# Side-chain replacements in a nanobody against methylmalonyl-CoA epimerase

The starting design is a 124-residue nanobody that sits across several strands and loops of methylmalonyl-CoA epimerase from Bacillota, making contact mainly through CDR2 and CDR3. All structures and binding outcomes here are computed predictions, not assay results.

Target sequence: MKIDHIGYAVKQIDRALSSFKKLGFQFYHMIEDHDRNIKIIFGEKNNYRIELVCPLDKTKKSPVDAYLSKIGPTPYHICYQSANLEVDIENLKKQGFRVIIDPERAVAFNGKRVVFMMNIGFGLMEIVET

Starting nanobody: EVQLLESGGGEVQPGGSLRLSCAASGFTFSDYSMSWYRQAPGKQREWVSIITRGGRKAYAESVKGRFTISRDNAKNTLYLQMSSLRAEDTAVYYCARYVRERVSPFRYRVYEYWGQGTLVTVKP

Co-folded model of the target and the binder:
């Protein structure tokens, strides 16, 4: 599986953008994902994609709350591309990964399905269907 | 009780247009992302389009540029405007609501509530 991006939790995207741009990252447009209660912006440097993620509504829970409270701004997952999502999920289960969130469609990926998996030795993994 | 009731299907000539509706009840419509799926005879159900609770839209490649998804939260109604219809668009069209359910501290299940569907027939 090919790497798609690194997910990076931040407290506020607007403040984080300044620091990443000074390091040579170029960013696309902001995406709001109300289902997950997050804001997202993709950036690139030297063919490396990064996904900055912050809470959308700070009065509600988000998937990055624990990372931000325990560590602060931090990378927290690698996302891999899958040409056959069902096959790759089953192969990863055989390697000791567990599904954390079933495949669901994401507007950040033009309606392609994403799945989150976890392994005790690896940590959190995201897989996006191509 | 969650209910999704599709309507607006019918027969149409190639190149024609139809507007599908999905009346939703039994839940707070504005809180959920909604999707359209379709199933042609003898084929697997395929995803057509999604609109998020925030209004962002995405489309399957086979319908992009021809179909438009929309929602009216005041009327609890999901729409699919179909244009430039082709014979391969013949199918039963379903609206669906996504649900994410926590089944343990470390696991979410994702599933859909489905309507009964509305038939779209594009004549050869």
């Amino acid at each position: 599986m090919k790497i798609d991006h690194i997910g990076y939790a931040v407290k506020q995207i607007d403040r984080a953008l300044s620091s990443f741009k000074k390091l040579g990252f170029q960013f696309y447009h902001m995406i709001e994902d109300h289902d997950r209660n997050i804001k997202i912006i993709f950036g690139e440097k030297n063919n490396y994609r990064i996904e900055l993620v912050c809470p959308l509504d700070k009065t509600k829970k988000s998937p990055v709350d624990a990372y931000l409270s325990k560590i602060g701004p931090t990378p927290y997952h690698i996302c891999y591309q899958s040409a056959n999502l069902e096959v790759d999920i089953e192969n990863l289960k055989k390697q000791g990964f567990r599904v954390i969130i079933d495949p669901e469609r994401a507007v950040a990926f033009n309606g392609k399905r994403v799945v989150f998996m976890m392994n005790i030795g690896f940590g959190l993994m995201e897989i996006v269907e191509t | 009780e969650v209910q999704l009731l599709e309507s607006g299907g019918g027969e149409v000539q190639p190149g024609g247009s139809l507007r599908l509706s999905c009346a939703a009840s039994g839940f707070t419509f504005s809180d959920y992302s909604m999707s359209w799926y379709r199933q042609a005879p003898g084929k697997q159900r395929e995803w057509v389009s999604i609109i998020t609770r925030g209004g962002r839209k995405a489309y399957a490649e086979s319908v992009k540029g021809r179909f438009t998804i929309s929602r009216d939260n005041a009327k609890n109604t999901l729409y699919l405007q179909m244009s430039s219809l082709r014979a391969e668009d013949t199918a039963v069209y379903y609206c669906a609501r996504y649900v994410r359910e926590r089944v343990s501290p470390f696991r979410y299940r994702v599933y859909e509530y489905w309507g009964q569907g509305t038939l779209v027939t594009v004549k050869p």

Numbering is sequential along each chain, with no antibody scheme applied.

In CDR3, Tyr108 pairs its backbone with those of target Ile100 and Asp102, flanked by contacts from binder Arg107 and Val110, while binder Arg100 forms a salt bridge with target Glu104. CDR2 lies against the target's Ile31, His34, Val107 and Asn110. Ser33 in CDR1 hydrogen-bonds to target Asp35, and framework Trp47 rests on target Arg105 and Gly111.

Each step makes one replacement in the incumbent, the best nanobody so far, and is judged against it.

## Step 1: T52G

On this prediction, T52G would make binding much stronger. Thr52 in CDR2 presses against target Val107, whereas glycine only grazes Val107 and nearby Asp35. The gains come from other binder residues: Ile50 now meets target Val107, Arg56 hydrogen-bonds to that valine's backbone, and Tyr98 reaches target Glu104. My reading is that the threonine acts as a spacer, and removing it lets its neighbours settle onto the surface. T52G is carried forward.

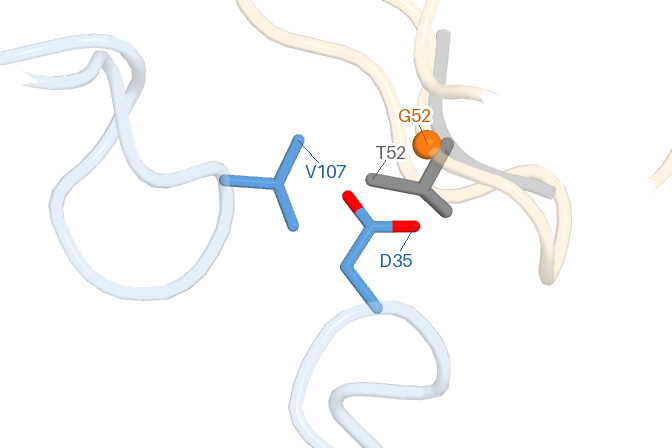
T52G beside target Asp35 and Val107, with the old side chain in gray, the new residue in orange and the target's residues in blue. Only one of the repeated predictions is pictured each time, with dashes for its possible hydrogen bonds; some don't hold up in repeat predictions, and the text doesn't count them.

## Step 2: R107Y

Given R107Y, the variant is expected to roughly equal the incumbent in binding the target. Arg107 in CDR3 lies along target Val99 and Ile100, with a hydrogen bond to the Val99 backbone and a salt bridge to target Asp102. Tyrosine keeps the packing and trades those polar links for contact and a hydrogen bond with Asp102. Elsewhere, binder Arg53 pairs with target Asp35 and is no longer close to target Lys60. The gains and losses apparently cancel, and Arg107 stays.

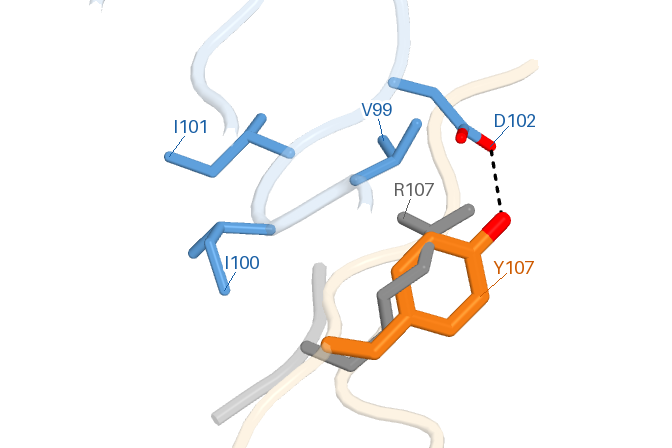
R107Y with target Val99, Ile100, Ile101 and Asp102.

## Step 3: R56M

Should R56M be made, recognition of the target is predicted to continue essentially unaltered. Methionine covers target Ile31 and Val107, as Arg56 in CDR2 does, but cannot donate the hydrogen bond to the Val107 backbone. Binder Tyr98 meanwhile gains a hydrogen bond to target Arg105. Either that compensates or the lost bond is worth little. The incumbent is retained.

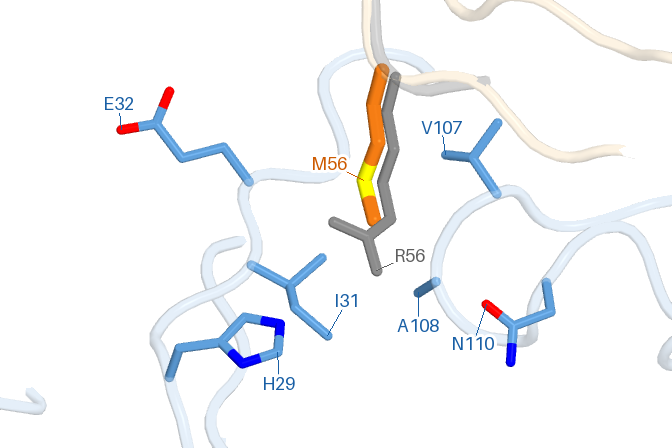
R56M near target His29, Ile31, Val107 and Asn110.

## Step 4: Y98K

The Y98K variant shows better predicted binding. Tyr98 in CDR3 leans on target Glu104 and Arg105. Lysine instead forms salt bridges with target Asp35 and Glu104 and hydrogen-bonds to the Arg105 backbone, although binder Arg53 loses its packing against Asp35. A flexible side chain with a positive tip suits a site lined by carboxylates and a backbone carbonyl, which probably explains its advantage over the neutral ring. Y98K joins T52G in the incumbent.

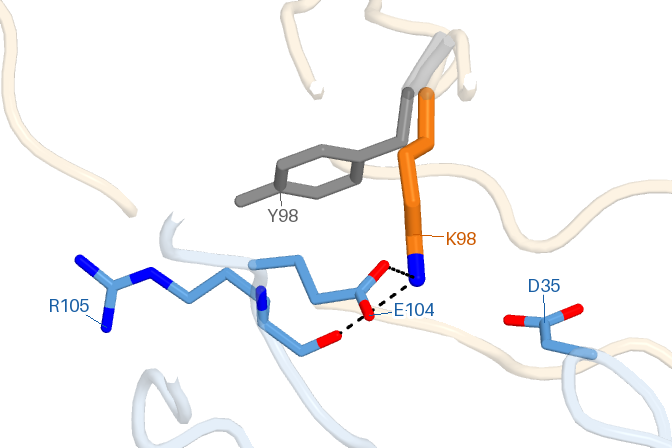
Y98K among target Asp35, Glu104 and Arg105.

## Step 5: Y108I

On this prediction, Y108I would strengthen binding. Both residues at this CDR3 position pair their backbone with target Ile100 and Asp102 and lay their side chain on target Ile101. Farther off, binder Arg100 gains contact with target Asp35, and binder Arg53 loses a hydrogen bond to the backbone of target His34.

The local contacts do not explain the improvement. Possibly the β-branched isoleucine favors the extended backbone needed for pairing with a strand, or fits Ile101 more neatly. Y108I is kept.

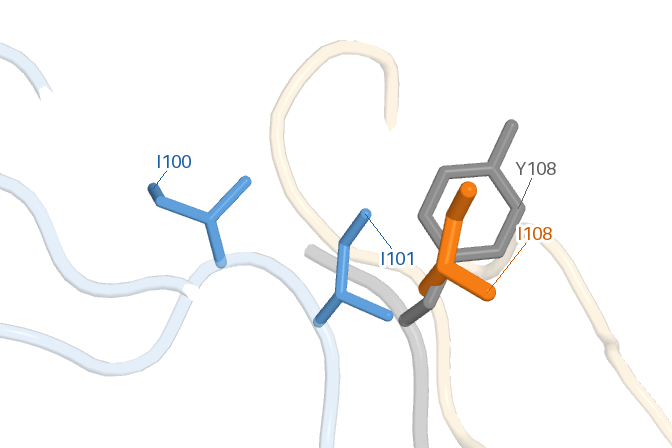
Y108I against target Ile100 and Ile101.

## Step 6: R56G

With R56G, the variant is expected to bind about as well as the incumbent. Glycine gives up the arginine's contact with target Ile31 and its hydrogen bond to the backbone of target Val107, and only brushes that valine. Binder Arg100 also comes near the similarly charged target Arg36. That the whole side chain can go at no evident cost suggests it contributes little on balance. The replacement is not adopted.

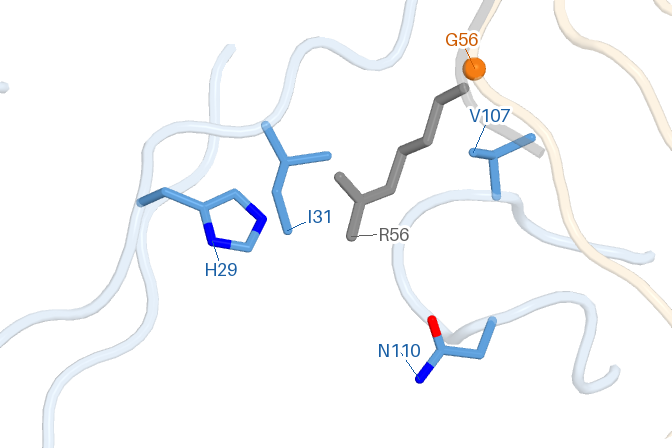
R56G with target His29, Ile31, Val107 and Asn110.

## Step 7: R109D

Should R109D be made, recognition of the target is predicted to deteriorate sharply. Arg109 in CDR3 makes only glancing contact with target Asp102, yet the aspartate variant cannot be placed on the target with confidence, so there are no new contacts to interpret. Reversing the charge near target Asp102 and Glu104 may cause repulsion, or the arginine may help hold CDR3 in shape. Arg109 remains.

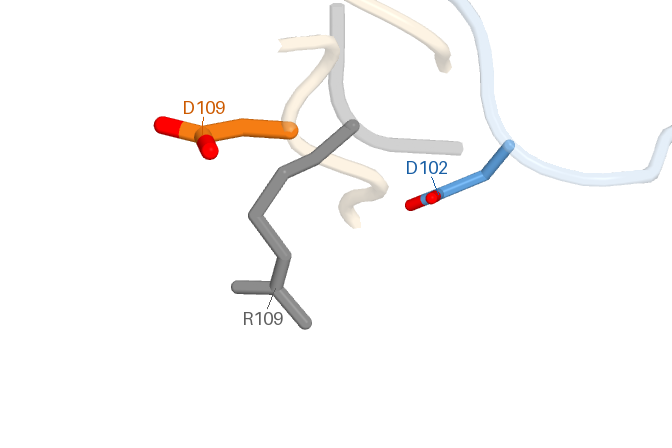
R109D near target Asp102, with the variant laid onto the earlier design's pose.

## Step 8: R107H

The R107H variant shows essentially unchanged binding in the prediction. Histidine still rests on target Val99 and Ile100. It loses the arginine's bond to the Val99 backbone and offers target Asp102 a hydrogen bond in place of the salt bridge. Together with the tyrosine result, this suggests that some packing surface and a polar partner for Asp102 are enough here. The incumbent stands.

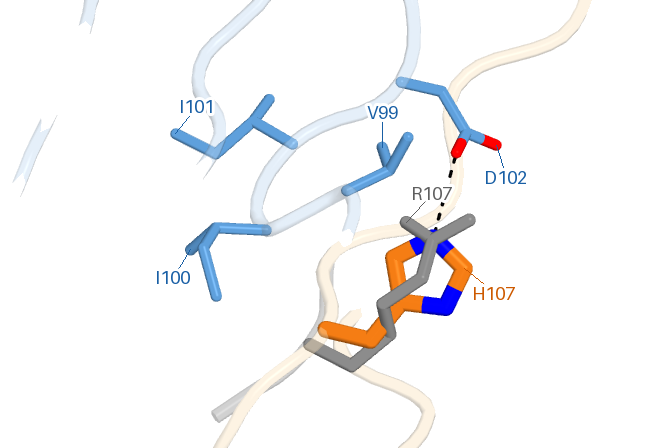
R107H alongside target Val99, Ile100, Ile101 and Asp102.

## Step 9: A58L

As modelled, A58L would make binding weaker. Ala58 in CDR2 sits against target Asn110, and leucine extends to target Val107 as well. However, binder Ile50 loses its contacts with target Arg105 and Val107, and binder Arg56 comes off target Ile31. Binder Arg100 gains packing against target Glu104, but both it and Lys98 now lie near the positive target Arg36. The larger side chain seems to win its contact at its neighbours' expense, and Ala58 is retained.

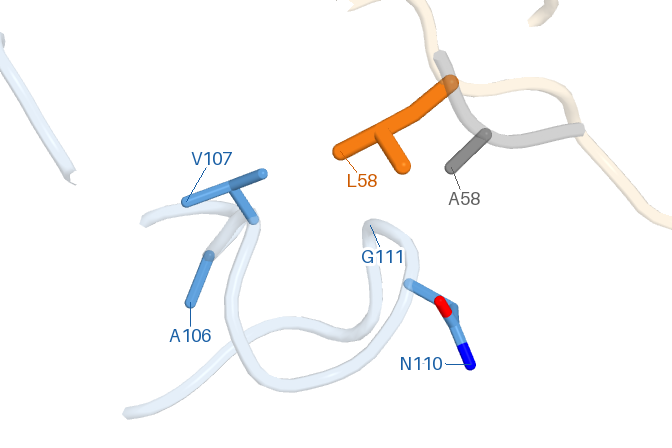
A58L facing target Ala106, Val107, Asn110 and Gly111.

## Step 10: R53S

Given R53S, the variant is expected to be about level with the incumbent in binding. Arg53 in CDR2 touches target His34 but puts its positive charge close to target Lys60. Serine keeps the contact without the charge. Binder Ser33 adds a backbone hydrogen bond to target Asp35, while binder Arg100 loses its packing there. Any repulsion relieved is presumably small or offset, and Arg53 stays.

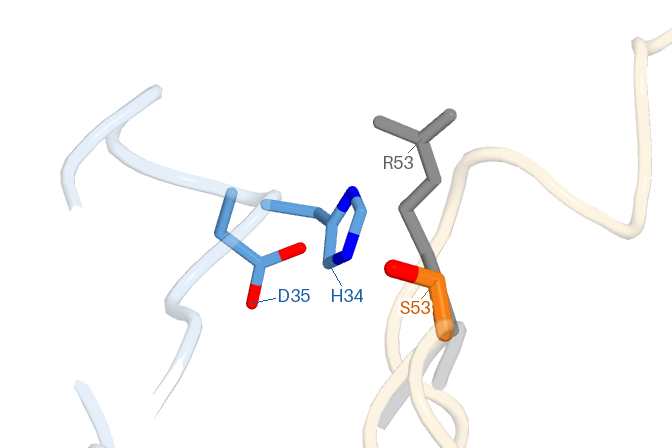
R53S next to target His34 and Asp35.

## Step 11: A58G

If A58G is made, predicted recognition of the target stays much the same. The alanine's packing against target Asn110 gives way to a light touch on Asn110 and the adjacent Gly111. Set beside the leucine result, this implies that being small matters more at this position than the methyl group's contact. The incumbent is unchanged.

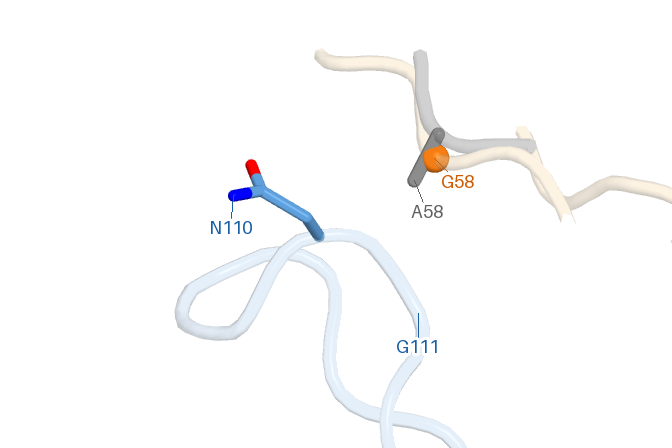
A58G beside target Asn110 and Gly111.

## Step 12: I108F

The I108F variant shows poorer computed binding. Phenylalanine preserves the backbone pairing with target Ile100 and Asp102 and the contact with target Ile101, while binder Arg100 loses the packing against target Asp35 that arrived with isoleucine. Again the local contacts do not distinguish the residues. Since tyrosine and phenylalanine both trail isoleucine, I suspect that a compact, branched shape seats CDR3 better than a ring does. Ile108 is kept.

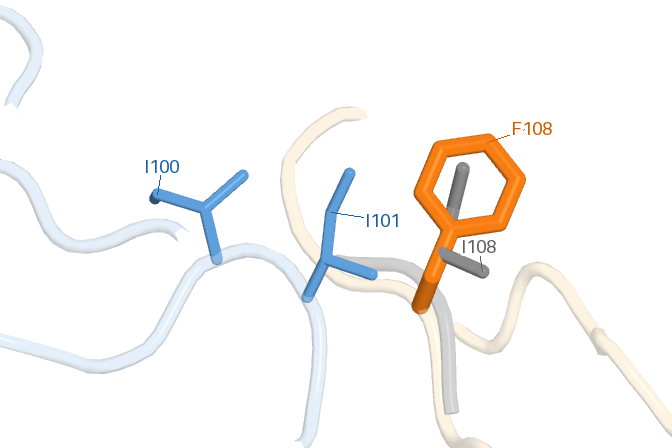
I108F against target Ile100 and Ile101.

## Step 13: R56T

On this prediction, R56T would make little difference to binding. Threonine still meets target Val107, but lacks the arginine's bond to its backbone and does not reach target Ile31. Binder Arg53 regains a hydrogen bond to the backbone of target His34, and binder Ile50 slips off Val107. With methionine, glycine and threonine all comparable to arginine, position 56 looks permissive. Arg56 remains.

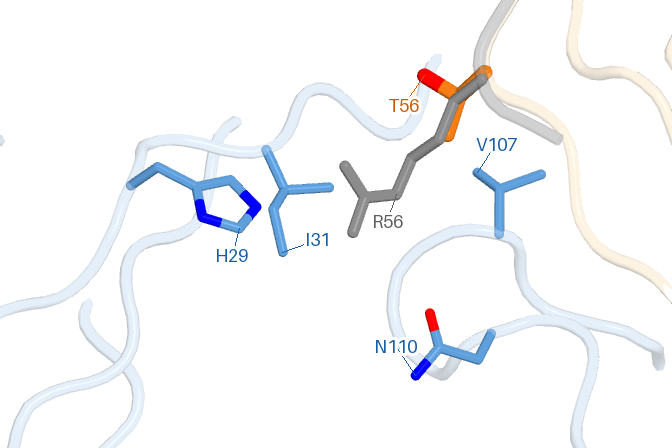
R56T near target His29, Ile31, Val107 and Asn110.

## Step 14: G52R

Given G52R, the variant is expected to fall far short of the incumbent in binding the target. Where Gly52 only skims target Val107, arginine lies against target His34 and forms a salt bridge with target Asp35, but the nanobody shifts its pose. Binder Ser33 loses its hydrogen bond to Asp35, and binder Ile50 leaves target Arg105 and Val107. New framework contacts, Tyr37 with target Arg105 and Trp47 with target Asn110, evidently do not make up for this. As with threonine, bulk here appears to prevent close seating. Gly52 stays.

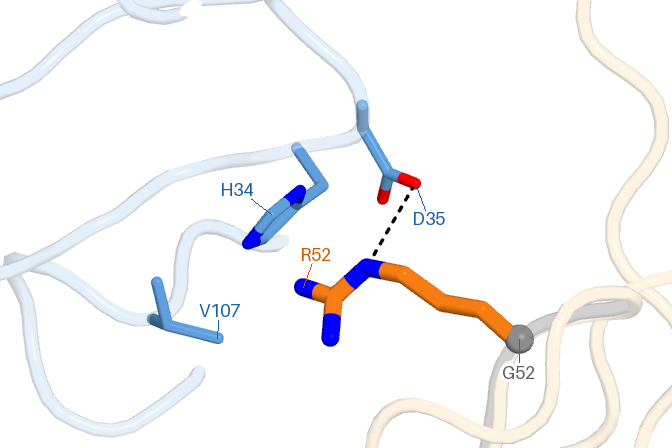
G52R with target His34, Asp35 and Val107, the old binder laid onto the new pose.

## Step 15: I50W

Should I50W be made, recognition of the target is expected to deteriorate greatly. Ile50 in CDR2 rests on target Arg105 and Val107, and tryptophan covers these plus target Gly111. Binder Ala58 loses contact with target Asn110, while binder Arg100 meets target Glu104 and approaches the like charge of target Arg36. The indole may prop the surfaces apart, though these contact changes hardly account for so large a loss. The replacement is rejected.

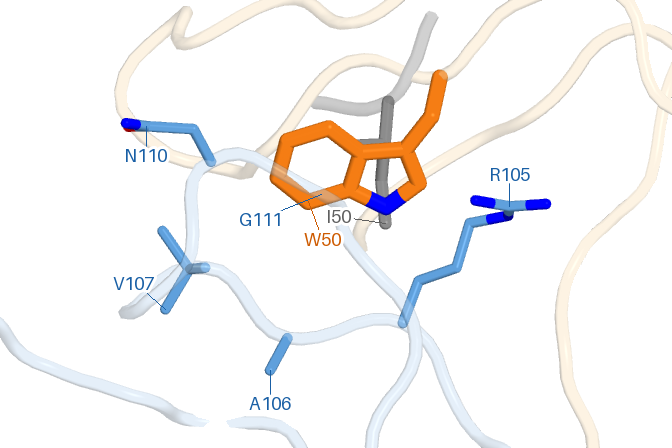
I50W over target Arg105, Ala106, Val107, Asn110 and Gly111.

## The design carrying T52G, Y98K and Y108I

The best design of the series combines T52G, Y98K and Y108I. It is predicted to bind far better than the start, and its interface is modelled with confidence.

Final nanobody: EVQLLESGGGEVQPGGSLRLSCAASGFTFSDYSMSWYRQAPGKQREWVSIIGRGGRKAYAESVKGRFTISRDNAKNTLYLQMSSLRAEDTAVYYCARKVRERVSPFRIRVYEYWGQGTLVTVKP

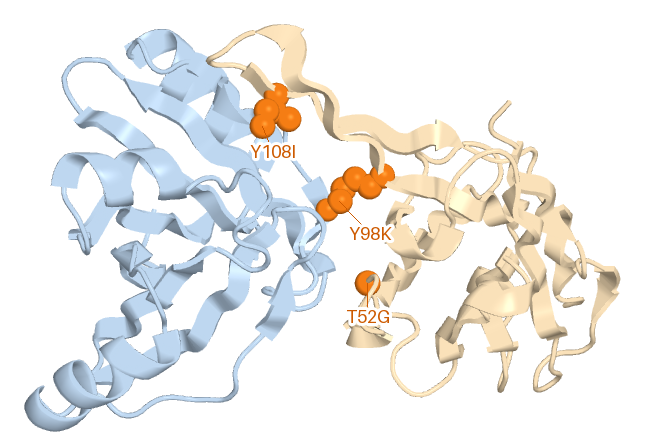
The whole final complex, with the target in pale blue, the binder in pale orange and the changes T52G, Y98K and Y108I as orange spheres.

## What this target wants from a binder

Around target Arg105, Val107 and Asn110, the predictions favor a binder surface flat enough to come close: glycine at 52, alanine or glycine at 58, and isoleucine at 50 to supply packing. Between target Asp35 and Glu104, they favor the positive charge of lysine at 98. Along target Ile100 to Asp102, where the backbones pair, they prefer a branched aliphatic side chain at 108 to the aromatic ones tried.

Binder Ser33, Trp47, Arg100 and Val110 also carry the modelled interface, though no step tests them. There is more freedom at binder positions 53 and 56, and at 107 among side chains that can both pack and bond to target Asp102.

The predictions argue against extra bulk at binder positions 50, 52 and 58, even when it adds contacts, and against trading Arg109 for an acidic residue, however little the arginine appears to touch.